The target is a MarR family winged helix-turn-helix transcriptional regulator from an unclassified Campylobacter. The binder's site is mostly helical, with a nonpolar patch on the target's first helix leading to a more polar, arginine-rich surface.

Target sequence: MKKERKSIFLSAQLVREANDYIINEFKRLEILGISPSHGDIFHYLFGGKILSPAQIATKINRTKATVTTLLDRLEMDGYLVREKDKNDARSVNVKLTPKGESLKPKFDEISKNLNKILAKNFSEFELDALDTLLSRAIKNFNKKIN

Starting 64-residue minibinder: MSEEMREFRRELYLEMISIRAKIKKIKEENGGNDQESKFRIVELLDRYDFVKRLYDVLSFFDNS

The predicted pose of the binder on its target:
Amino acid sequence: MKKERKSIFLSAQLVREANDYIINEFKRLEILGISPSHGDIFHYLFGGKILSPAQIATKINRTKATVTTLLDRLEMDGYLVREKDKNDARSVNVKLTPKGESLKPKFDEISKNLNKILAKNFSEFELDALDTLLSRAIKNFNKKIN
Amino acid sequence: MSEEMREFRRELYLEMISIRAKIKKIKEENGGNDQESKFRIVELLDRYDFVKRLYDVLSFFDNS
């Protein structure tokens, strides 16, 4: 009770810094018209993966309406297509075009650079400890706490 | 609350105001109902939601 912990405040700052960094990397790499929310969609579709809009909404933790608008933009820009499922005409399959798949190396570069910035001035032991302590803190909010 | 924490929270608040002003401007312009304006508004609302979530969490720990 007596000592106020900065961990939640510092975590909020860290997430905002990471978010801003990704936005700036999209600009630097000339991936225009894409936000971090679009980036999450690419992560789940790279490598020829096929998902429905509902599956995407679940994976990126957004409403179906928001996902539909995000998909509209990406389809208009030629990064993905939506096709009716041959086995279920009421289902829609989302997959990347070759243009969309071609962004993979840029996304990999962004991920690598983000990890490099995070790791600056840390030892491997400190990075492992950071992951462990954050994971433990997160589990304290889990409803399945033993 | 530390001065560092108050300044960060203020930055989040100012960004939320800026985003709302941008959305209002798009809706007032002749292109407010066209597809490009709708894309811009959704992107701004996504950023607003992100910033607001951080702001709200920090505001619960303000015991001034």

All structures and binding changes here come from computation, not from laboratory measurement.

The binder uses two helices. On the first, F8 lies across target F9, A12, Q13 and R16, while E11 and E15 form salt bridges to that arginine. On the second, F50, L54, L58 and F61 line the target's first helix, and E43, D46 and R47 pair with target R73, R62 and D20, respectively. Each design is made from the running best, initially this starting sequence.

Design 1 carries M5A, E36D and F50K, and predicted binding is reduced. Binder M5 had touched target F9, F50 had covered target V15, R16 and N19, and E36 had no steady partner. The model cannot place the mutant reliably. Trading an aromatic ring for a positive charge beside an arginine is a plausible cause, though the mutations are not separated.

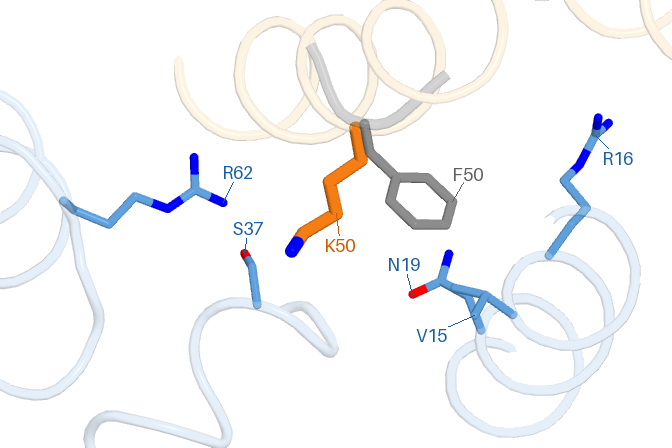
F50K near target V15, R16 and N19, with the old side chain gray, the new one orange and target residues blue. Only one of the repeated predictions is pictured each time, with dashes for its possible hydrogen bonds; some don't hold up in repeat predictions, and the text doesn't count them.

Design 2 combines L12N, Q35R and L58M, which together are expected to enhance affinity. Where binder L12 only leaned on target R16, asparagine accepts a hydrogen bond from it. The longer R35 reaches target M76, whereas glutamine had no lasting contact, and M58 keeps the packing against target F9. Any of these could contribute, and all three pass into the running best.

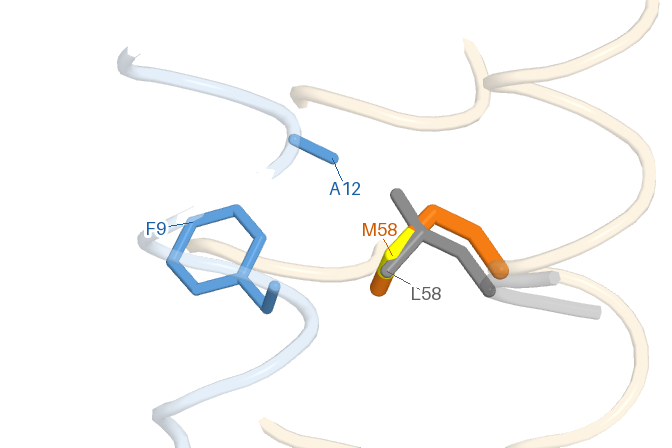
L58M beside target F9 and A12.

Design 3 makes one mutation, L54V, and the modelled interaction gets much weaker. This second-helix leucine rests on target A12 and R16, and with valine there is no dependable bound arrangement. Valine is also hydrophobic, but it is shorter and less comfortable in a helix, so it probably fails to fill the space over the small alanine.

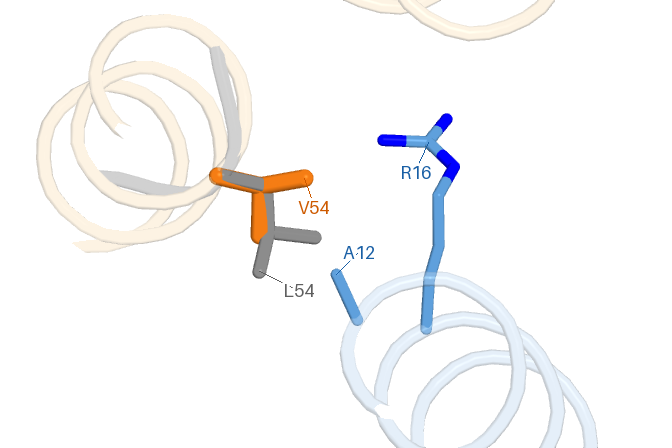
L54V beside target A12 and R16.

Design 4, with M1L, E15L and R35Q, is strongly disfavored by the calculation, which leaves its position on the target uncertain. Binder M1 had only grazed target E4. The likelier costs lie elsewhere: leucine cannot replace the salt bridge from E15 to target R16, and R35Q removes the arginine that reached target M76.

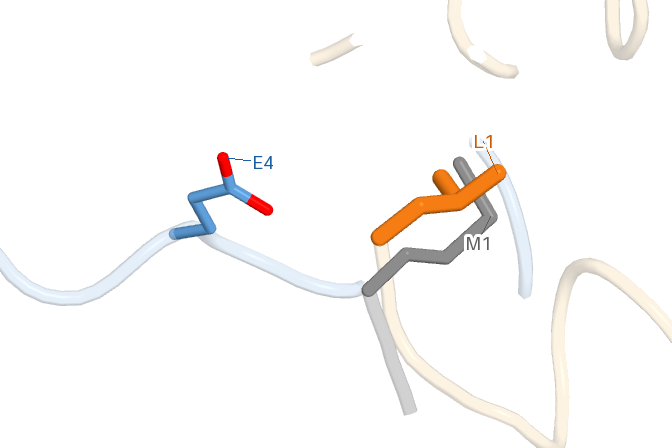
M1L near target E4.

Design 5 introduces E11D, R35Y and D46Q and is far less likely to bind, by the model. Binder D46 had a hydrogen bond to target S37 and a salt bridge to target R62, for which glutamine lacks the charge. E11D shortens an acid reaching for target R16, and R35Y puts a rigid ring near target M76. No reliable complex emerges to show which matters most.

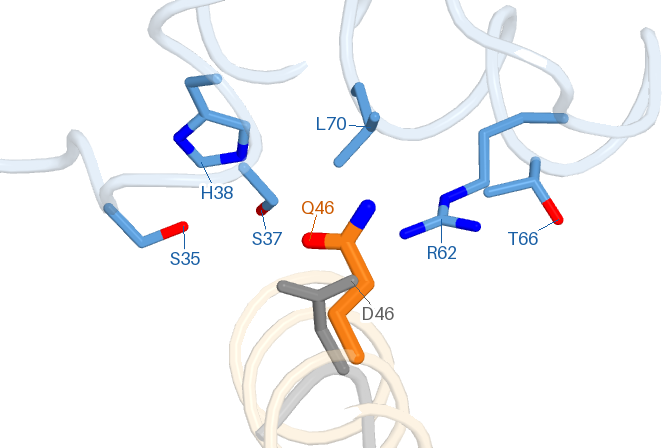
D46Q among target S35, S37, H38 and R62.

In design 6, S2V, F8Q and F50D sharply reduce predicted binding and leave the docking unresolved. Binder S2 had no regular contact, but F8 and F50 had spread over the target's first helix from F9 to N19. Smaller, polar replacements would presumably leave much of that surface uncovered.

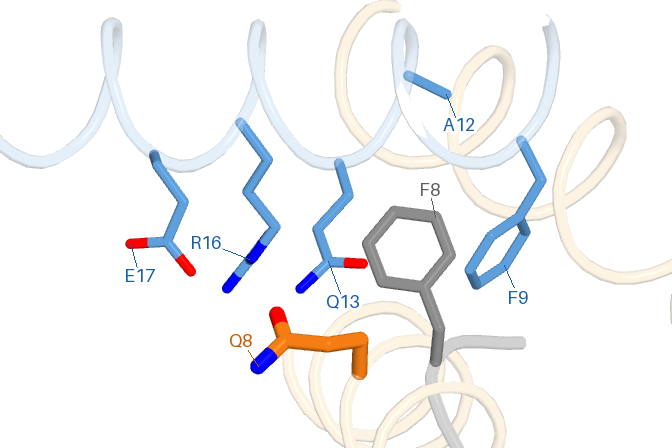
F8Q facing target F9, A12, Q13 and R16.

Design 7 changes only M5E, and the modelled interaction gets stronger. Methionine, early in the binder's first helix, had touched target E4, K6 and F9, and glutamate keeps just F9. Binder E4 loses its salt bridge to target K6, while farther away binder E36 gains one to target R73 and binder E43 meets target H38. The local contacts do not explain the gain, which may reflect a shift in how the binder sits. E5 joins the running best.

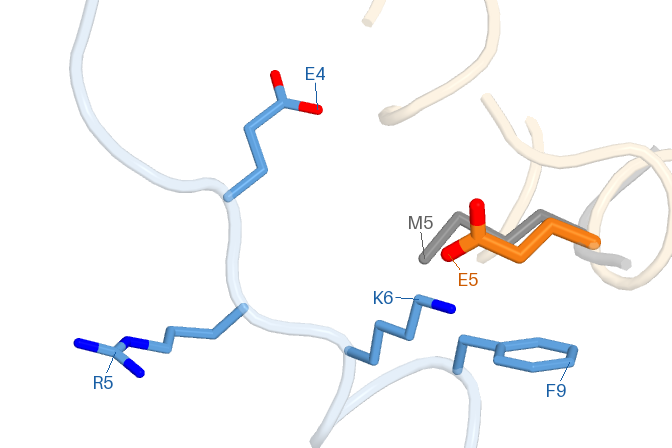
M5E near target E4, K6 and F9.

Design 8 brings E43N, F61L and S64N and is expected to reduce affinity. Binder E43 had packed against target H38 and paired with target R73, whereas asparagine here only brushes target S35 and H38. L61 still meets target I8, and N64 stays free. Binder D46 gains a hydrogen bond to target S35, but binder F39 slips off target T69 and D72. The loss cannot be pinned on one mutation.

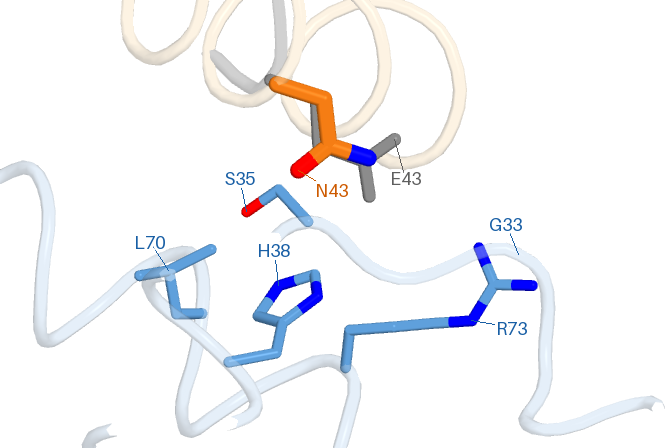
E43N near target S35, H38 and R73.

With E5R, E11F and V42A, design 9 is disfavored by the calculation. Binder R5 keeps target F9 and adds a salt bridge to target E4. However, F11 lies against target R16 without pairing with its charge, and A42 no longer reaches target T69. These losses, along with lost packing by binder F39 and E43, seem to outweigh the new bridge.

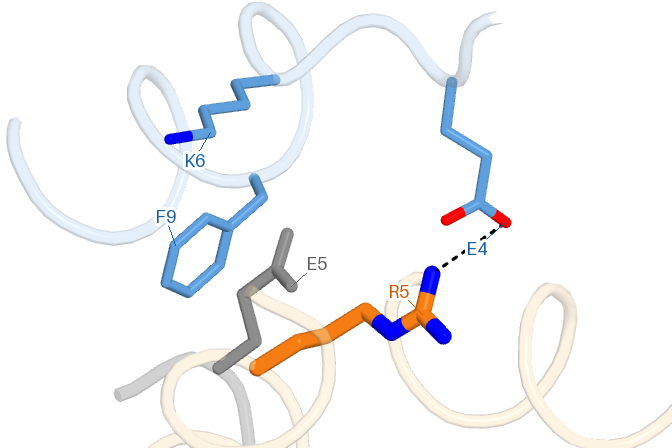
E5R near target E4, K6 and F9.

Design 10 carries R9K, R10E and S64N, and predicted binding is essentially unchanged. None of these binder positions holds a steady contact with the target before or after, which probably explains why even a charge reversal is tolerated. The mutations are not kept.

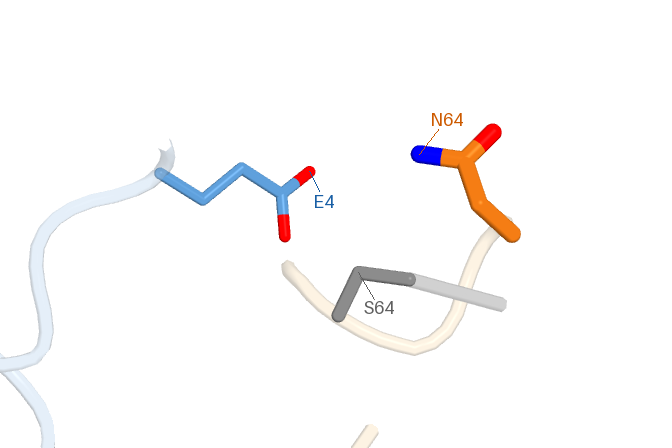
S64N shown with target E4.

For design 11, with E43F, L54K and S64N, the modelled interaction becomes far weaker. Binder F43 settles against target G33, I34 and S35, giving up target H38 and the salt bridge to R73. K54 touches target A12 and V15 but no longer R16, and a positive charge likely fits poorly on a nonpolar patch next to an arginine. Binder N64 again has no partner.

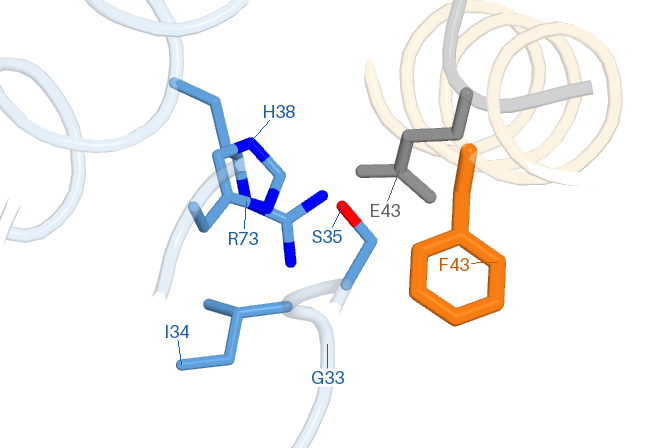
E43F with target G33, I34, S35, H38 and R73.

Design 12 combines E5Q, E15P and S64P and is much less likely to bind, by the model, which finds no convincing placement. Binder E5 had rested on target F9, and S64 was free. E15P is the natural suspect, because it removes a salt bridge to target R16 and puts proline, which cannot donate a backbone hydrogen bond, inside a helix.

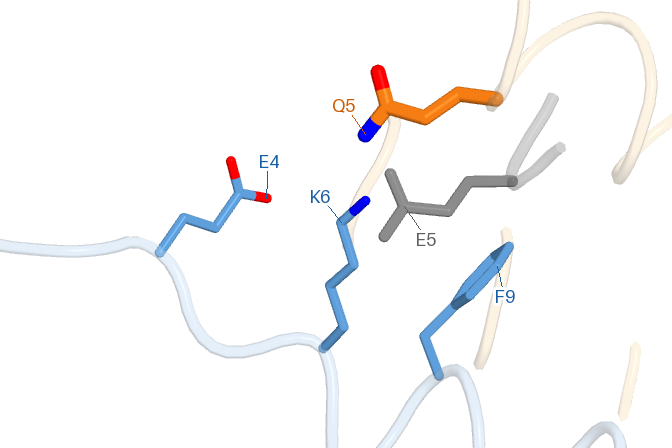
E5Q near target E4, K6 and F9.

In design 13, E5R, F8A and V42Q are expected to reduce affinity greatly. Binder R5 again pairs with target E4, and Q42 still touches target T69. Alanine at binder position 8, however, only skims target F9 and Q13 and loses A12 and R16. Binder M58 picks up target A12 and Q13, apparently without making up for the missing ring.

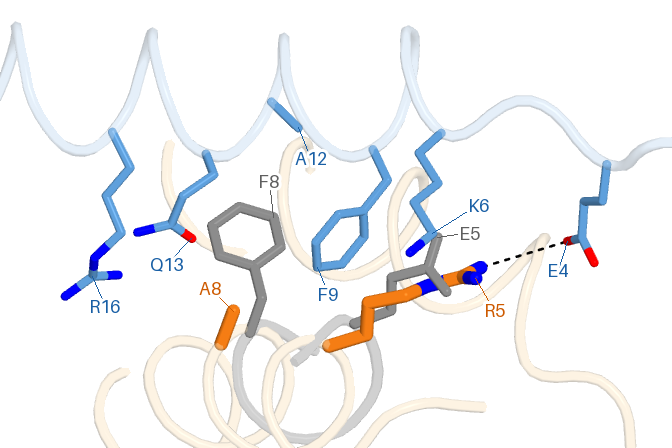
F8A and E5R with target E4, F9, A12, Q13 and R16.

Design 14 makes K38S, L54E and S64R, and predicted binding falls steeply, with no trustworthy complex. Binder K38 had scarcely reached target T69 and S64 had no partner, which points toward L54E. Although glutamate might seem a match for target R16, the position also covers target A12 and appears to need leucine's nonpolar bulk.

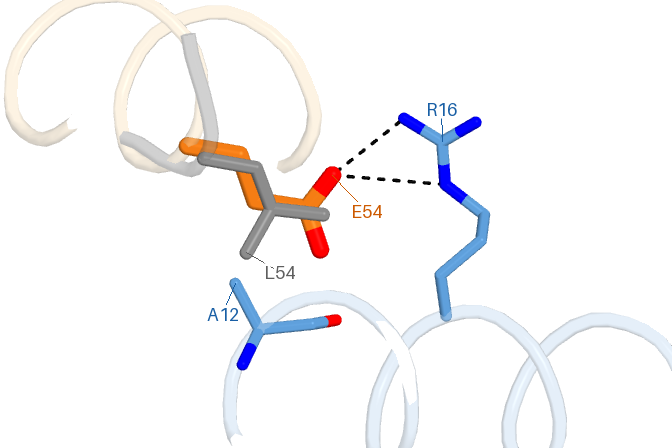
L54E beside target A12 and R16.

Design 15, carrying E5L, E15Y and R35H, is heavily disfavored by the calculation and cannot be positioned with confidence. The original binder residues had engaged target F9, R16 and M76, respectively. Tyrosine cannot supply the charge of E15, histidine is shorter than R35, and the helpful E5 is gone, so several costs may add up.

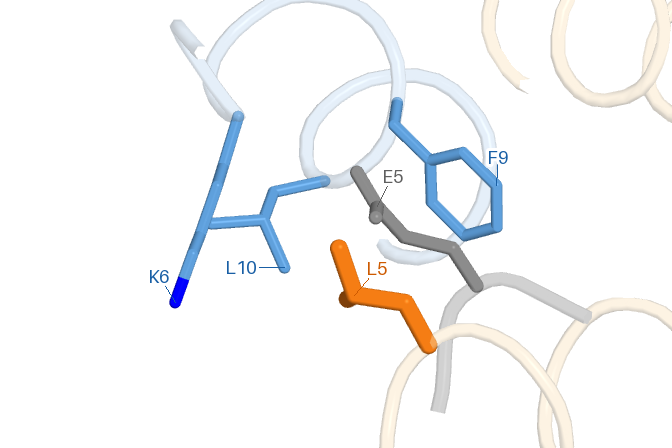
E5L near target K6, F9 and L10.

With E5I, F39Y and F61V in design 16, the modelled interaction gets much weaker and its geometry is uncertain. Binder F39 had nestled among target T69, D72, R73 and M76, where an added hydroxyl may be hard to accommodate. Valine offers target I8 less surface than F61 did, and replacing E5 beside target F9 could also contribute.

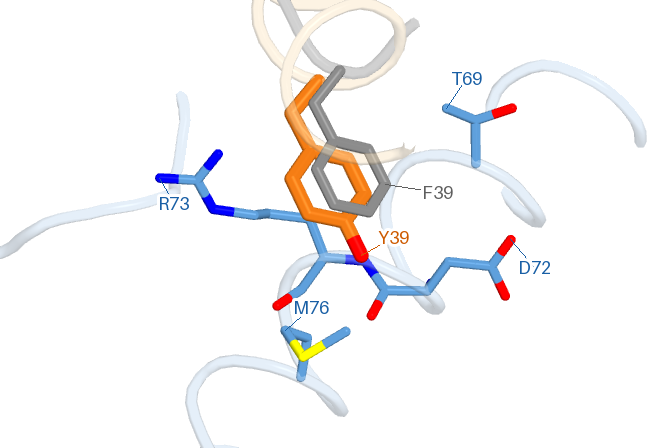
F39Y among target T69, D72, R73 and M76.

Design 17 introduces E5K, F8V and E11R, and predicted binding is greatly reduced. Binder K5 still touches target F9, and V8 keeps target F9 and Q13 but loses A12 and R16. Binder R11 finds salt bridges to target E17 and D20, yet places a positive charge next to target R16, where an acid had been. New salt bridges need not compensate for lost packing and likely repulsion.

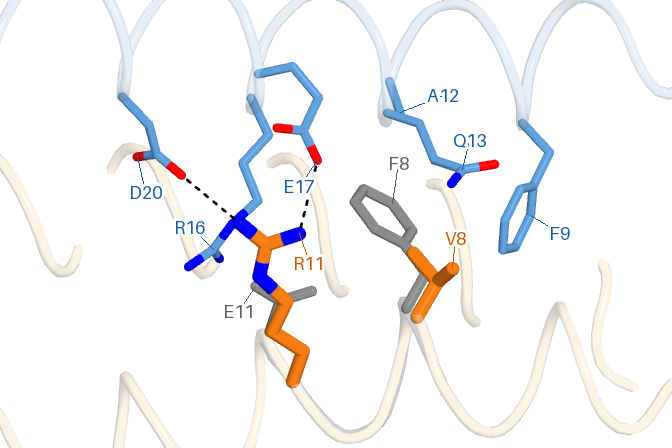
F8V and E11R with target F9, Q13, R16, E17 and D20.

Design 18 combines E43N, L45E and V57I, and predicted binding is improved. Binder N43 gives up the salt bridge to target R73, but this time it lies against target G33 and I34 and hydrogen bonds to H38 and the backbone of S35. E45 has no steady contact, and I57, like valine, only grazes target I8. Binder F39 shifts from target T69, D72 and M76 toward I34, binder R35 adds target D72, and binder E4 regains target K6. E43N also appeared in the disfavored design 8, so the accompanying mutations evidently matter. All three are kept.

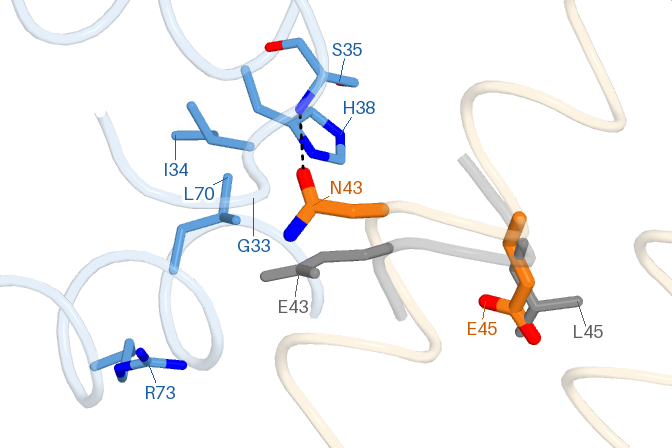
E43N and L45E with target G33, I34, S35, H38 and R73.

Design 18 is the overall best, carrying M5E, L12N, Q35R, E43N, L45E, V57I and L58M. Its interface is predicted with confidence, and by the model it is far more likely to bind than the starting design.

Final sequence: MSEEEREFRRENYLEMISIRAKIKKIKEENGGNDRESKFRIVNLEDRYDFVKRLYDIMSFFDNS

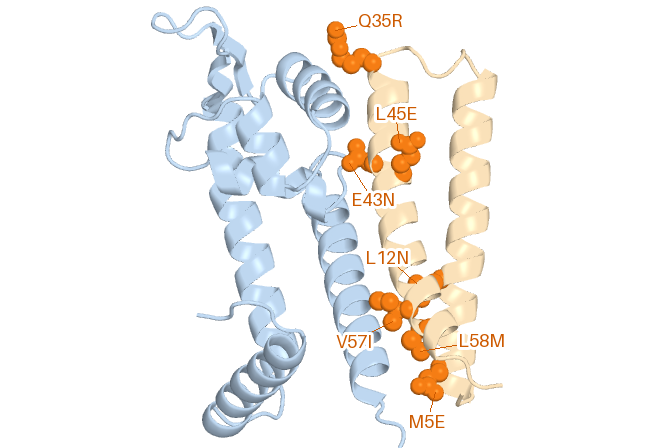
The whole final complex, with the target pale blue, the binder pale orange and side chains that differ from the start as orange spheres.

The predictions favor a binder that covers the target's first helix with large nonpolar side chains: F8, F50 and L54, extended by M58 and F61. The evidence is cleanest for L54, where even valine is very costly, while the others changed only in combinations. Around target R16, they favor acids at binder positions 11 and 15 and a hydrogen-bonding asparagine at 12. At binder position 5, glutamate is preferred to methionine.

Across the rest of the site, the favored arrangement has binder D46 and R47 paired with target R62 and D20, binder N43 hydrogen bonded to target S35 and H38, and binder R35, F39 and V42 against the helix bearing target T69 and R73. The calculations argue against shrinking or charging the central nonpolar residues, removing the acids around target R16 or adding positive charge there, and putting proline within a contact helix.